Q: What is the target?

A: It is a type II secretion system protein containing a GspG C-terminal domain, from Bacteria division TA06, and the sequence may cover just one domain. The site is mostly helical, with hydrophobic and charged side chains.

Q: The target's sequence is: MHTPMARLTMTVLLASFSLGILGCREAKQEREMVEEALDIMISMPEKTRVVADLAAIRREIELYRVHHNGSYPSSLKDLPLNLHYPDEYNYDPRTGKVSSTHYPTL

The starting minibinder, 70 residues long, is: SPIEELIKDVKEIAKNPEFAKILKKELTKDFRELIEKVEKSGLSEEKKERLKRLFKKIYEFLMKLLNKNQ

The two are predicted to dock like this:
Amino acid sequence: MHTPMARLTMTVLLASFSLGILGCREAKQEREMVEEALDIMISMPEKTRVVADLAAIRREIELYRVHHNGSYPSSLKDLPLNLHYPDEYNYDPRTGKVSSTHYPTL
Amino acid sequence: SPIEELIKDVKEIAKNPEFAKILKKELTKDFRELIEKVEKSGLSEEKKERLKRLFKKIYEFLMKLLNKNQ
Repeated sequence: MHTPMARLTMTVLLASFSLGILGCREAKQEREMVEEALDIMISMPEKTRVVADLAAIRREIELYRVHHNGSYPSSLKDLPLNLHYPDEYNYDPRTGKVSSTHYPTL
Repeated sequence: SPIEELIKDVKEIAKNPEFAKILKKELTKDFRELIEKVEKSGLSEEKKERLKRLFKKIYEFLMKLLNKNQ
């Protein structure tokens, strides 16, 4: 059984420790959000190039269809493309749809 | 500098208005989600407001880059 003074000291130490943990968690959370904002900014050149690649691919698919009775190309390799990221696209030859692996909503 | 190269790359590709439009939409979505994360956080209201002001300034800067060649 601790004296009244020892109980007060232990309570203050536990409260201070808990406040320190909360402060570290807040600082980490704040840093992570700032890093996310920076990641959005730094990714803009890559995202811009992906937008350009997707537009080029979709245009070439449509041209292929015009010259092949509406058929889709079997592979993106059948198209005269010069892509920024040649290996980062998913293509479905059944539907003619293309998407980016990194940015699927574009 | 790395930031100057980012600005140059974004401006060059964004000269196409349709590409700029797509990127503005994606940028708006990204920052809206980020603001929602700030609002749902356990941060103090003062820190939330400072973060939202910072993120809005970054967003406006990027939007200006995308609009500059329109």

What kind of evidence is there?

A: All structures and binding outcomes here come from a prediction model, with nothing measured. Each variant is compared with the baseline, the best design so far.

Q: After F31L and S44R, does the binder bind more or less avidly?

A: Far less avidly, the model suggests. Binder Phe31 rests against target Ile40, a contact the smaller leucine fails to keep. Arg44, in a binder loop, gains a salt bridge to target Glu26, but the pair is still rejected, perhaps for the lost hydrophobic contact.

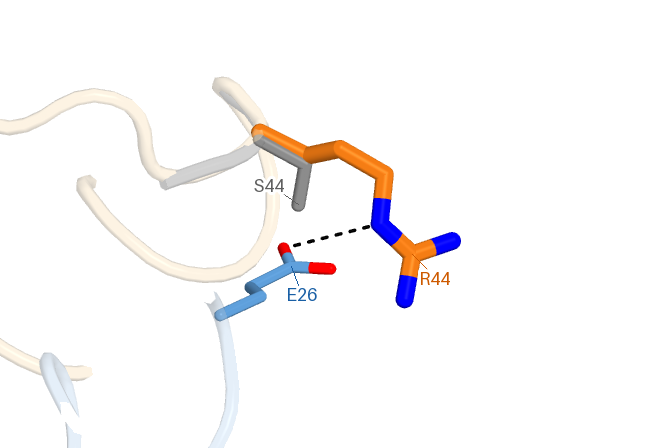
S44R beside target Glu26, with the old side chain gray, the new one orange and target residues blue. Only one of the repeated predictions is pictured each time, with dashes for its possible hydrogen bonds; the description keeps to bonds found in a majority of the models.

Q: Which way do I13V and K37L shift affinity?

A: Sharply downward, by prediction. In the baseline, binder Ile13 meets target Thr48 and binder Lys37 pairs with target Glu36. Valine is shorter and leucine is nonpolar, but the variant cannot be placed reliably, so the cause is unresolved.

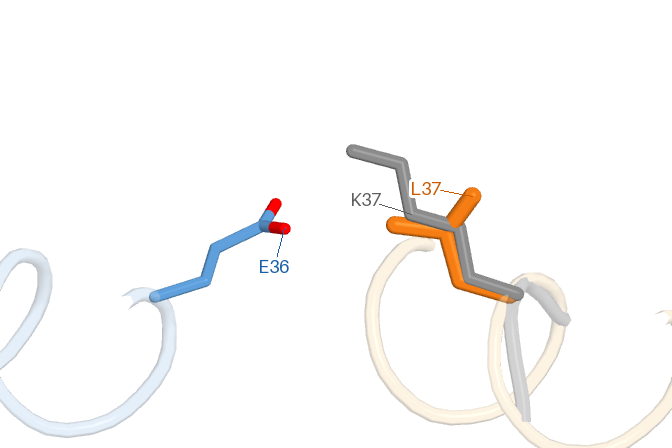
K37L near target Glu36.

Q: Do V38F and S44H strengthen, weaken or preserve binding?

A: They weaken it greatly, by this estimate. Binder Val38 touches target Met33, while binder Ser44 only grazes target Glu26. The bulkier rings may be hard to accommodate, though the new binding geometry is too uncertain to tell.

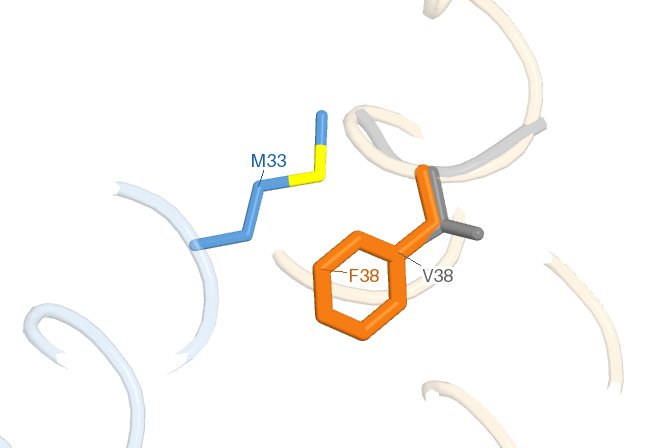
V38F near target Met33.

Q: Tighter or looser with L23I and L34A?

A: Much looser, as modelled, with no dependable placement. In the binder's second helix, Leu23 lies against target Lys47, Thr48 and Val51, and Leu34 against target Glu36 and Ala37. Branching nearer the backbone at one and shortening the other could both spoil the fit.

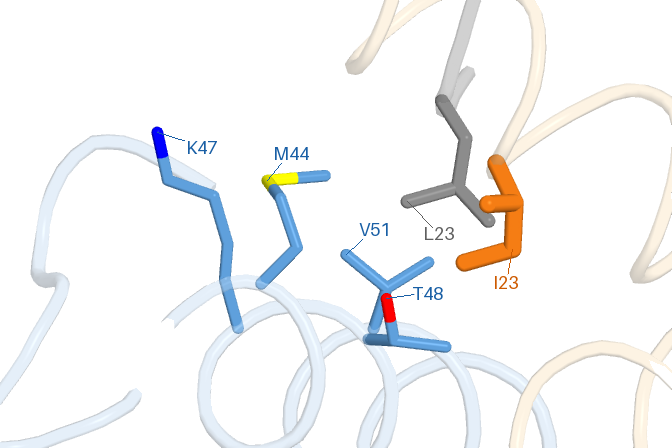
L23I with target Met44, Lys47, Thr48 and Val51.

Q: Is binding more or less avid after L43M and L51N?

A: Less avid, the prediction says. Binder Met43 reaches beyond target Glu26 to Glu30 and Met33, and binder Asn51 adds a hydrogen bond to leucine's existing contact with target Glu30. Those gains don't explain the decline, and the baseline stands.

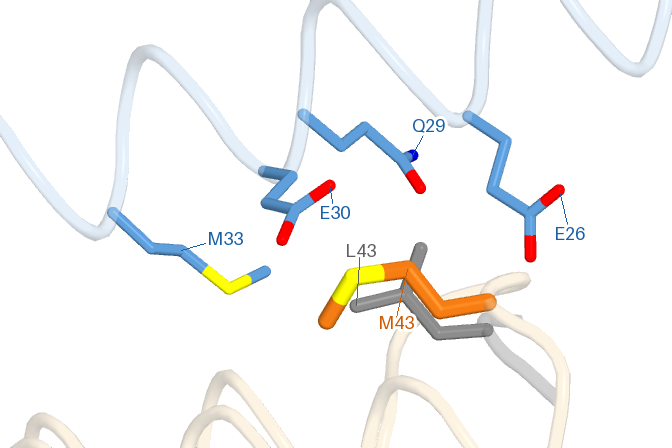
L43M among target Glu26, Gln29, Glu30 and Met33.

Q: Where does affinity go with D9S and L62Y?

A: Upward; predicted affinity rises. Binder Ser9 stays against target Pro45 but gives up aspartate's salt bridge to target Arg49. Binder Tyr62 keeps leucine's contact with target Met41 and adds a hydrogen bond to its backbone. That bond may help, though the binder also shifts position and neither mutation is isolated. Both enter the baseline.

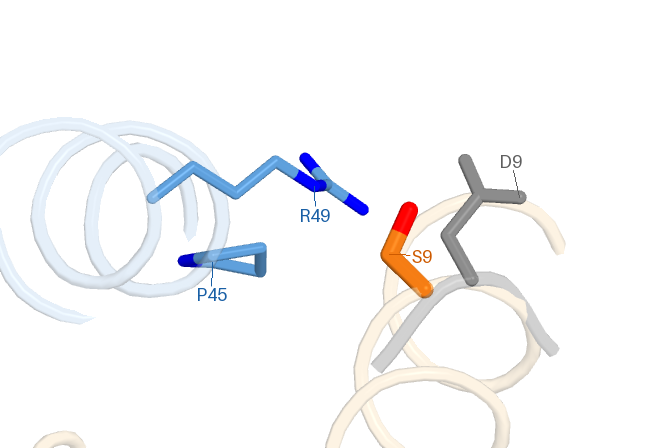
D9S with target Pro45 and Arg49.

Q: What is your best estimate for L23S and E26S?

A: Greatly weakened binding, by prediction. Binder Leu23 now covers target Met44 and Thr48, while binder Glu26 touches target Met44 and Val51 and pairs with Lys47. Two small serines probably leave this patch poorly covered, although their placement is uncertain.

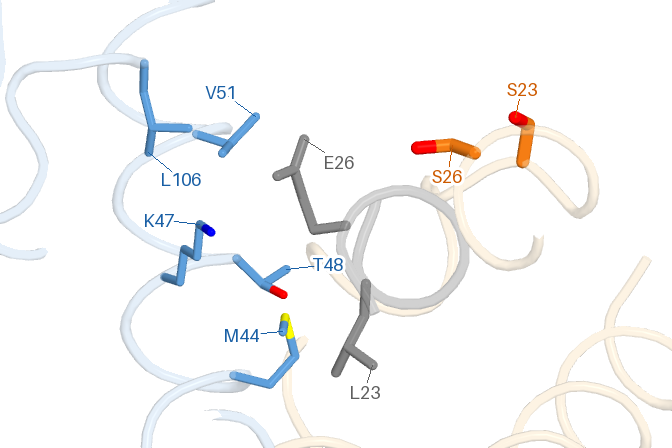
L23S and E26S near target Met44, Lys47, Thr48 and Val51.

Q: Tighter or looser after L23M and I58M?

A: Tighter, in the model. Binder Met23 keeps target Met44 and Thr48 and adds Pro45. In the third helix, binder Ile58 hardly reaches target Met41, whereas methionine lies against Ala37, Leu38 and Met41. Long, flexible side chains plausibly fill this hydrophobic surface better, and both are carried forward.

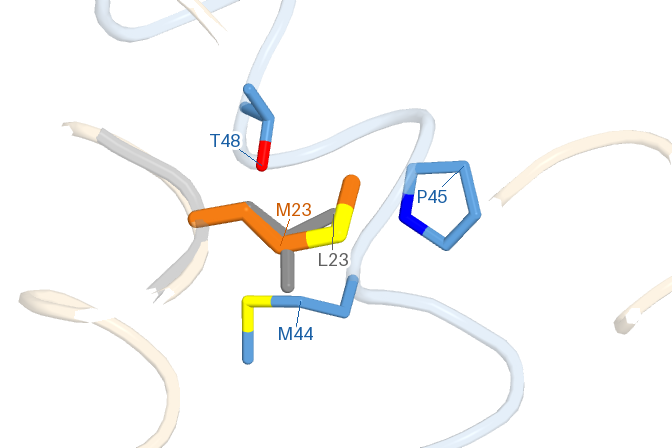
L23M with target Met44, Pro45 and Thr48.

Q: Do L6I and L43M make binding more or less avid?

A: Less avid, it seems from the prediction. Binder Leu6 spans target Met41, Ile42 and Pro45, but isoleucine keeps only Ile42. Binder Met43 trades target Gln29 for Glu30 and Met33. The lost first-helix contacts may matter, but L43M has now appeared in two rejected pairs, so it could share responsibility.

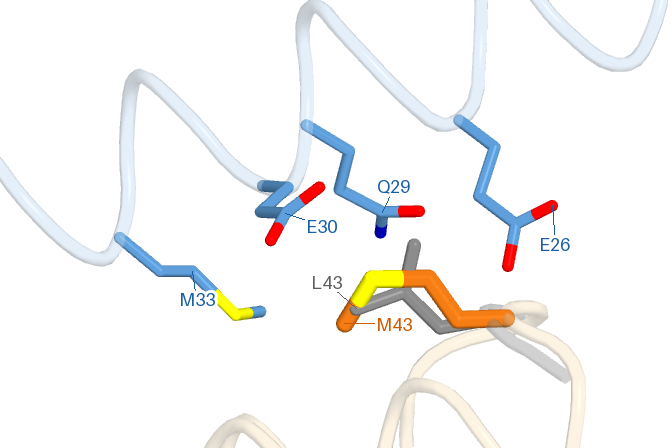
L43M beside target Glu26, Gln29, Glu30 and Met33.

Q: Predict the direction for K21E and K47R.

A: Neither direction; computed affinity is about the same. Binder position 21 has no lasting target contact with either charge. Binder Lys47 touches target Glu26, and arginine forms salt bridges to both Glu26 and Glu30. These bring no evident benefit, perhaps because water competes for such charges, and the baseline stays.

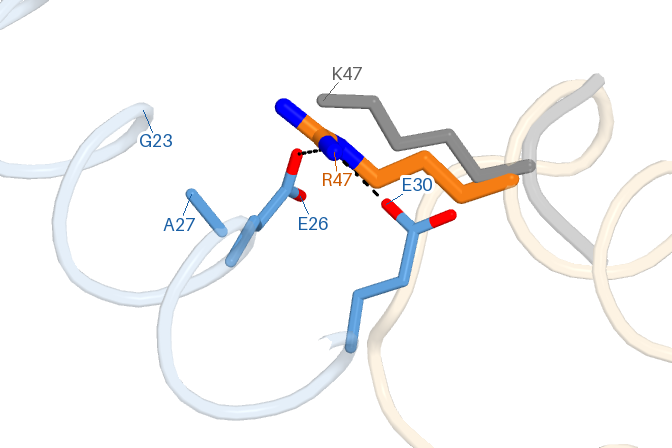
K47R with target Glu26 and Glu30.

Q: Would F19L and N67D strengthen, weaken or preserve binding?

A: Strengthen it, by this estimate. Binder Phe19 touches target Ala52 and His84; leucine keeps His84 and swaps Ala52 for Thr48. Binder position 67 stays clear of the target. Elsewhere, binder Glu12 gains a salt bridge to target Arg49 and binder Ile13 regains target Thr48. The smaller leucine may let the helices settle closer, but an effect of Asp67 can't be excluded. Both are kept.

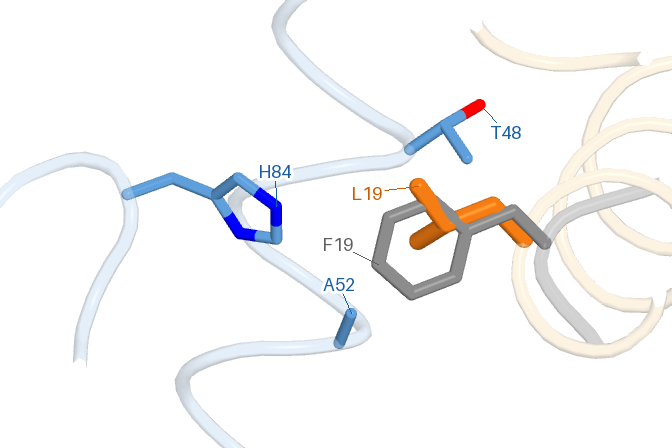
F19L with target Thr48, Ala52 and His84.

Q: Tighter or looser with E26V and K37Q?

A: Neither, really, as modelled. Binder Val26 loses glutamate's salt bridge but still touches target Met44, Lys47 and Val51. Binder Gln37 replaces lysine's salt bridge to target Glu36 with a hydrogen bond. Both bridges look dispensable, and the baseline remains.

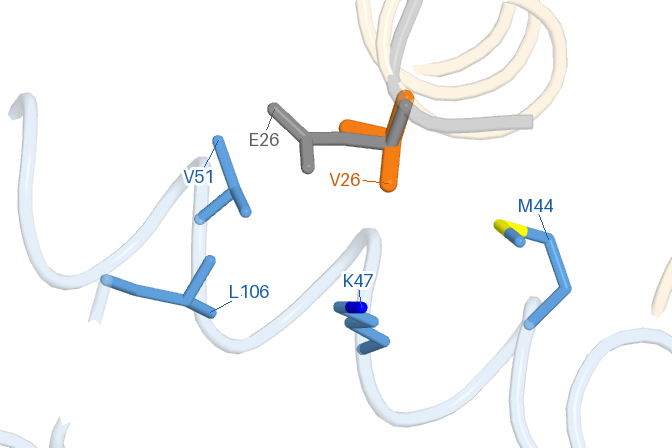
E26V with target Met44, Lys47 and Val51.

Q: After E26D and F55L, is binding more or less avid?

A: Far less avid, by prediction. Binder Asp26 keeps the bridge to target Lys47 but leaves Met44 and Val51 for Leu106. Binder Phe55 covers target Met33, Val34 and Ala37, whereas leucine only brushes Ala37. Contacts along the binder's first helix rearrange too. Reduced hydrophobic coverage is a likely cause, though the two mutations can't be separated.

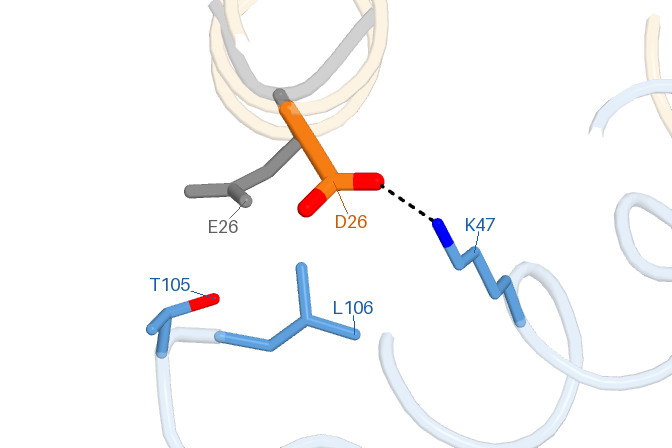
E26D with target Lys47 and Leu106.

Q: Which way does affinity move with K37H and V38M?

A: Neither way; predicted affinity barely changes. Binder His37 trades the salt bridge to target Glu36 for a hydrogen bond and touches target Met33. Binder Met38 meets Met33 more fully than valine does, while binder Phe55 loses target Val34. Gains and losses may cancel, and neither mutation is adopted.

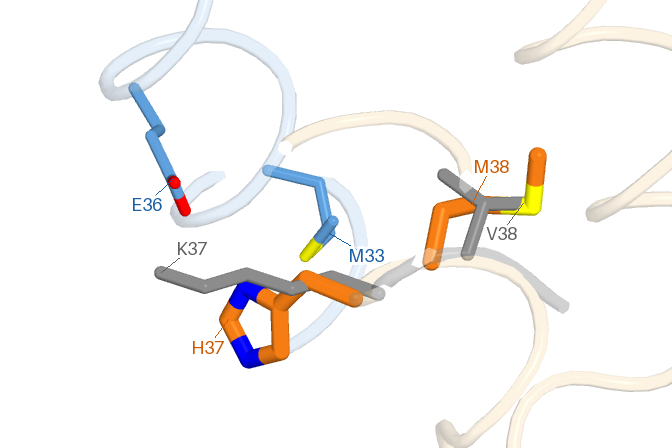
K37H and V38M with target Met33 and Glu36.

Q: What do you estimate for L27P and F31Y?

A: A large predicted weakening. Binder Pro27 still touches target Met44, as leucine does, but proline tends to distort helices. Binder Phe31 lies against target Ile40 and Met41, while tyrosine only skims them and Ala37. Its hydroxyl may suit this nonpolar patch poorly, so either mutation could be responsible.

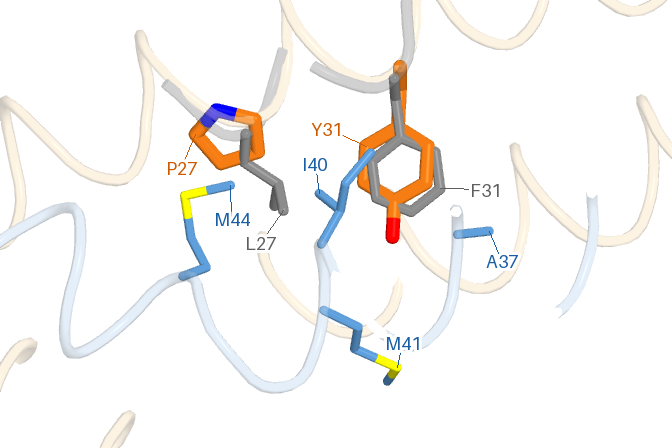
L27P and F31Y with target Ala37, Ile40, Met41 and Met44.

Q: Tighter or looser after S9H and K37E?

A: Neither, according to the model. Binder His9 touches target Pro45, as serine does. Binder Glu37 meets target Met33 and puts a like charge beside target Glu36, where lysine forms a salt bridge. Even this reversal seems tolerated, and the baseline is unchanged.

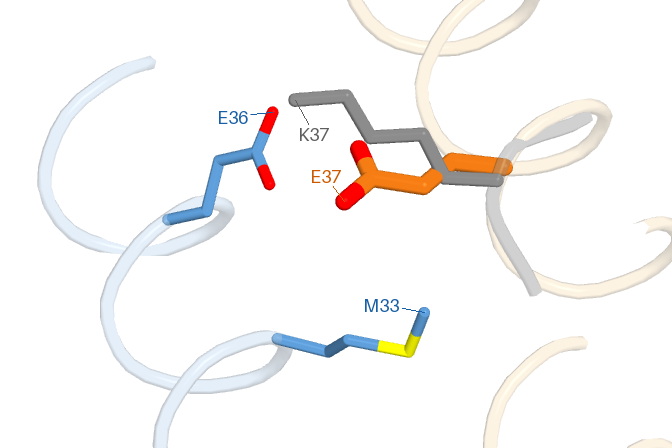
K37E with target Met33 and Glu36.

Q: Which design comes out best overall?

A: The one carrying D9S, F19L, L23M, I58M, L62Y and N67D. It is predicted to bind far better than the starting design, with a confidently modelled interface.

Its sequence is: SPIEELIKSVKEIAKNPELAKIMKKELTKDFRELIEKVEKSGLSEEKKERLKRLFKKMYEFYMKLLDKNQ

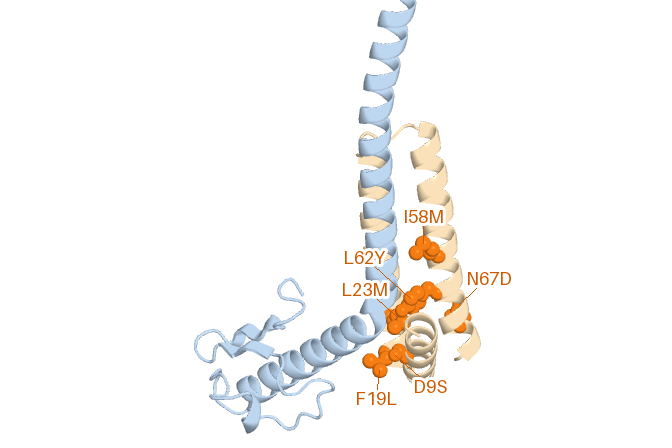
The final complex, with the target pale blue, the binder pale orange and side chains that differ from the start as orange spheres.

Q: What does this target want from a binder?

A: The predictions favor close hydrophobic coverage of the target's helical face from Met33 to Ala52. On the binder, that means flexible methionines at 23 and 58, phenylalanines at 31 and 55, leucines at 6, 19, 27 and 34, isoleucine at 13, and Tyr62 with its hydrogen bond to the backbone of target Met41. Binder position 26 seems to need contact with target Met44 and Val51 more than a charge, while 9 and 37 accept varied polar residues.

The predictions disfavor shrinking the binder's hydrophobic contact residues at 13, 23, 31, 34 and 55, putting proline in its second helix, and methionine at 43. Extra salt bridges near target Glu26 and Glu30 show no predicted benefit. Since every mutation comes in a pair, these preferences for single positions remain inferences.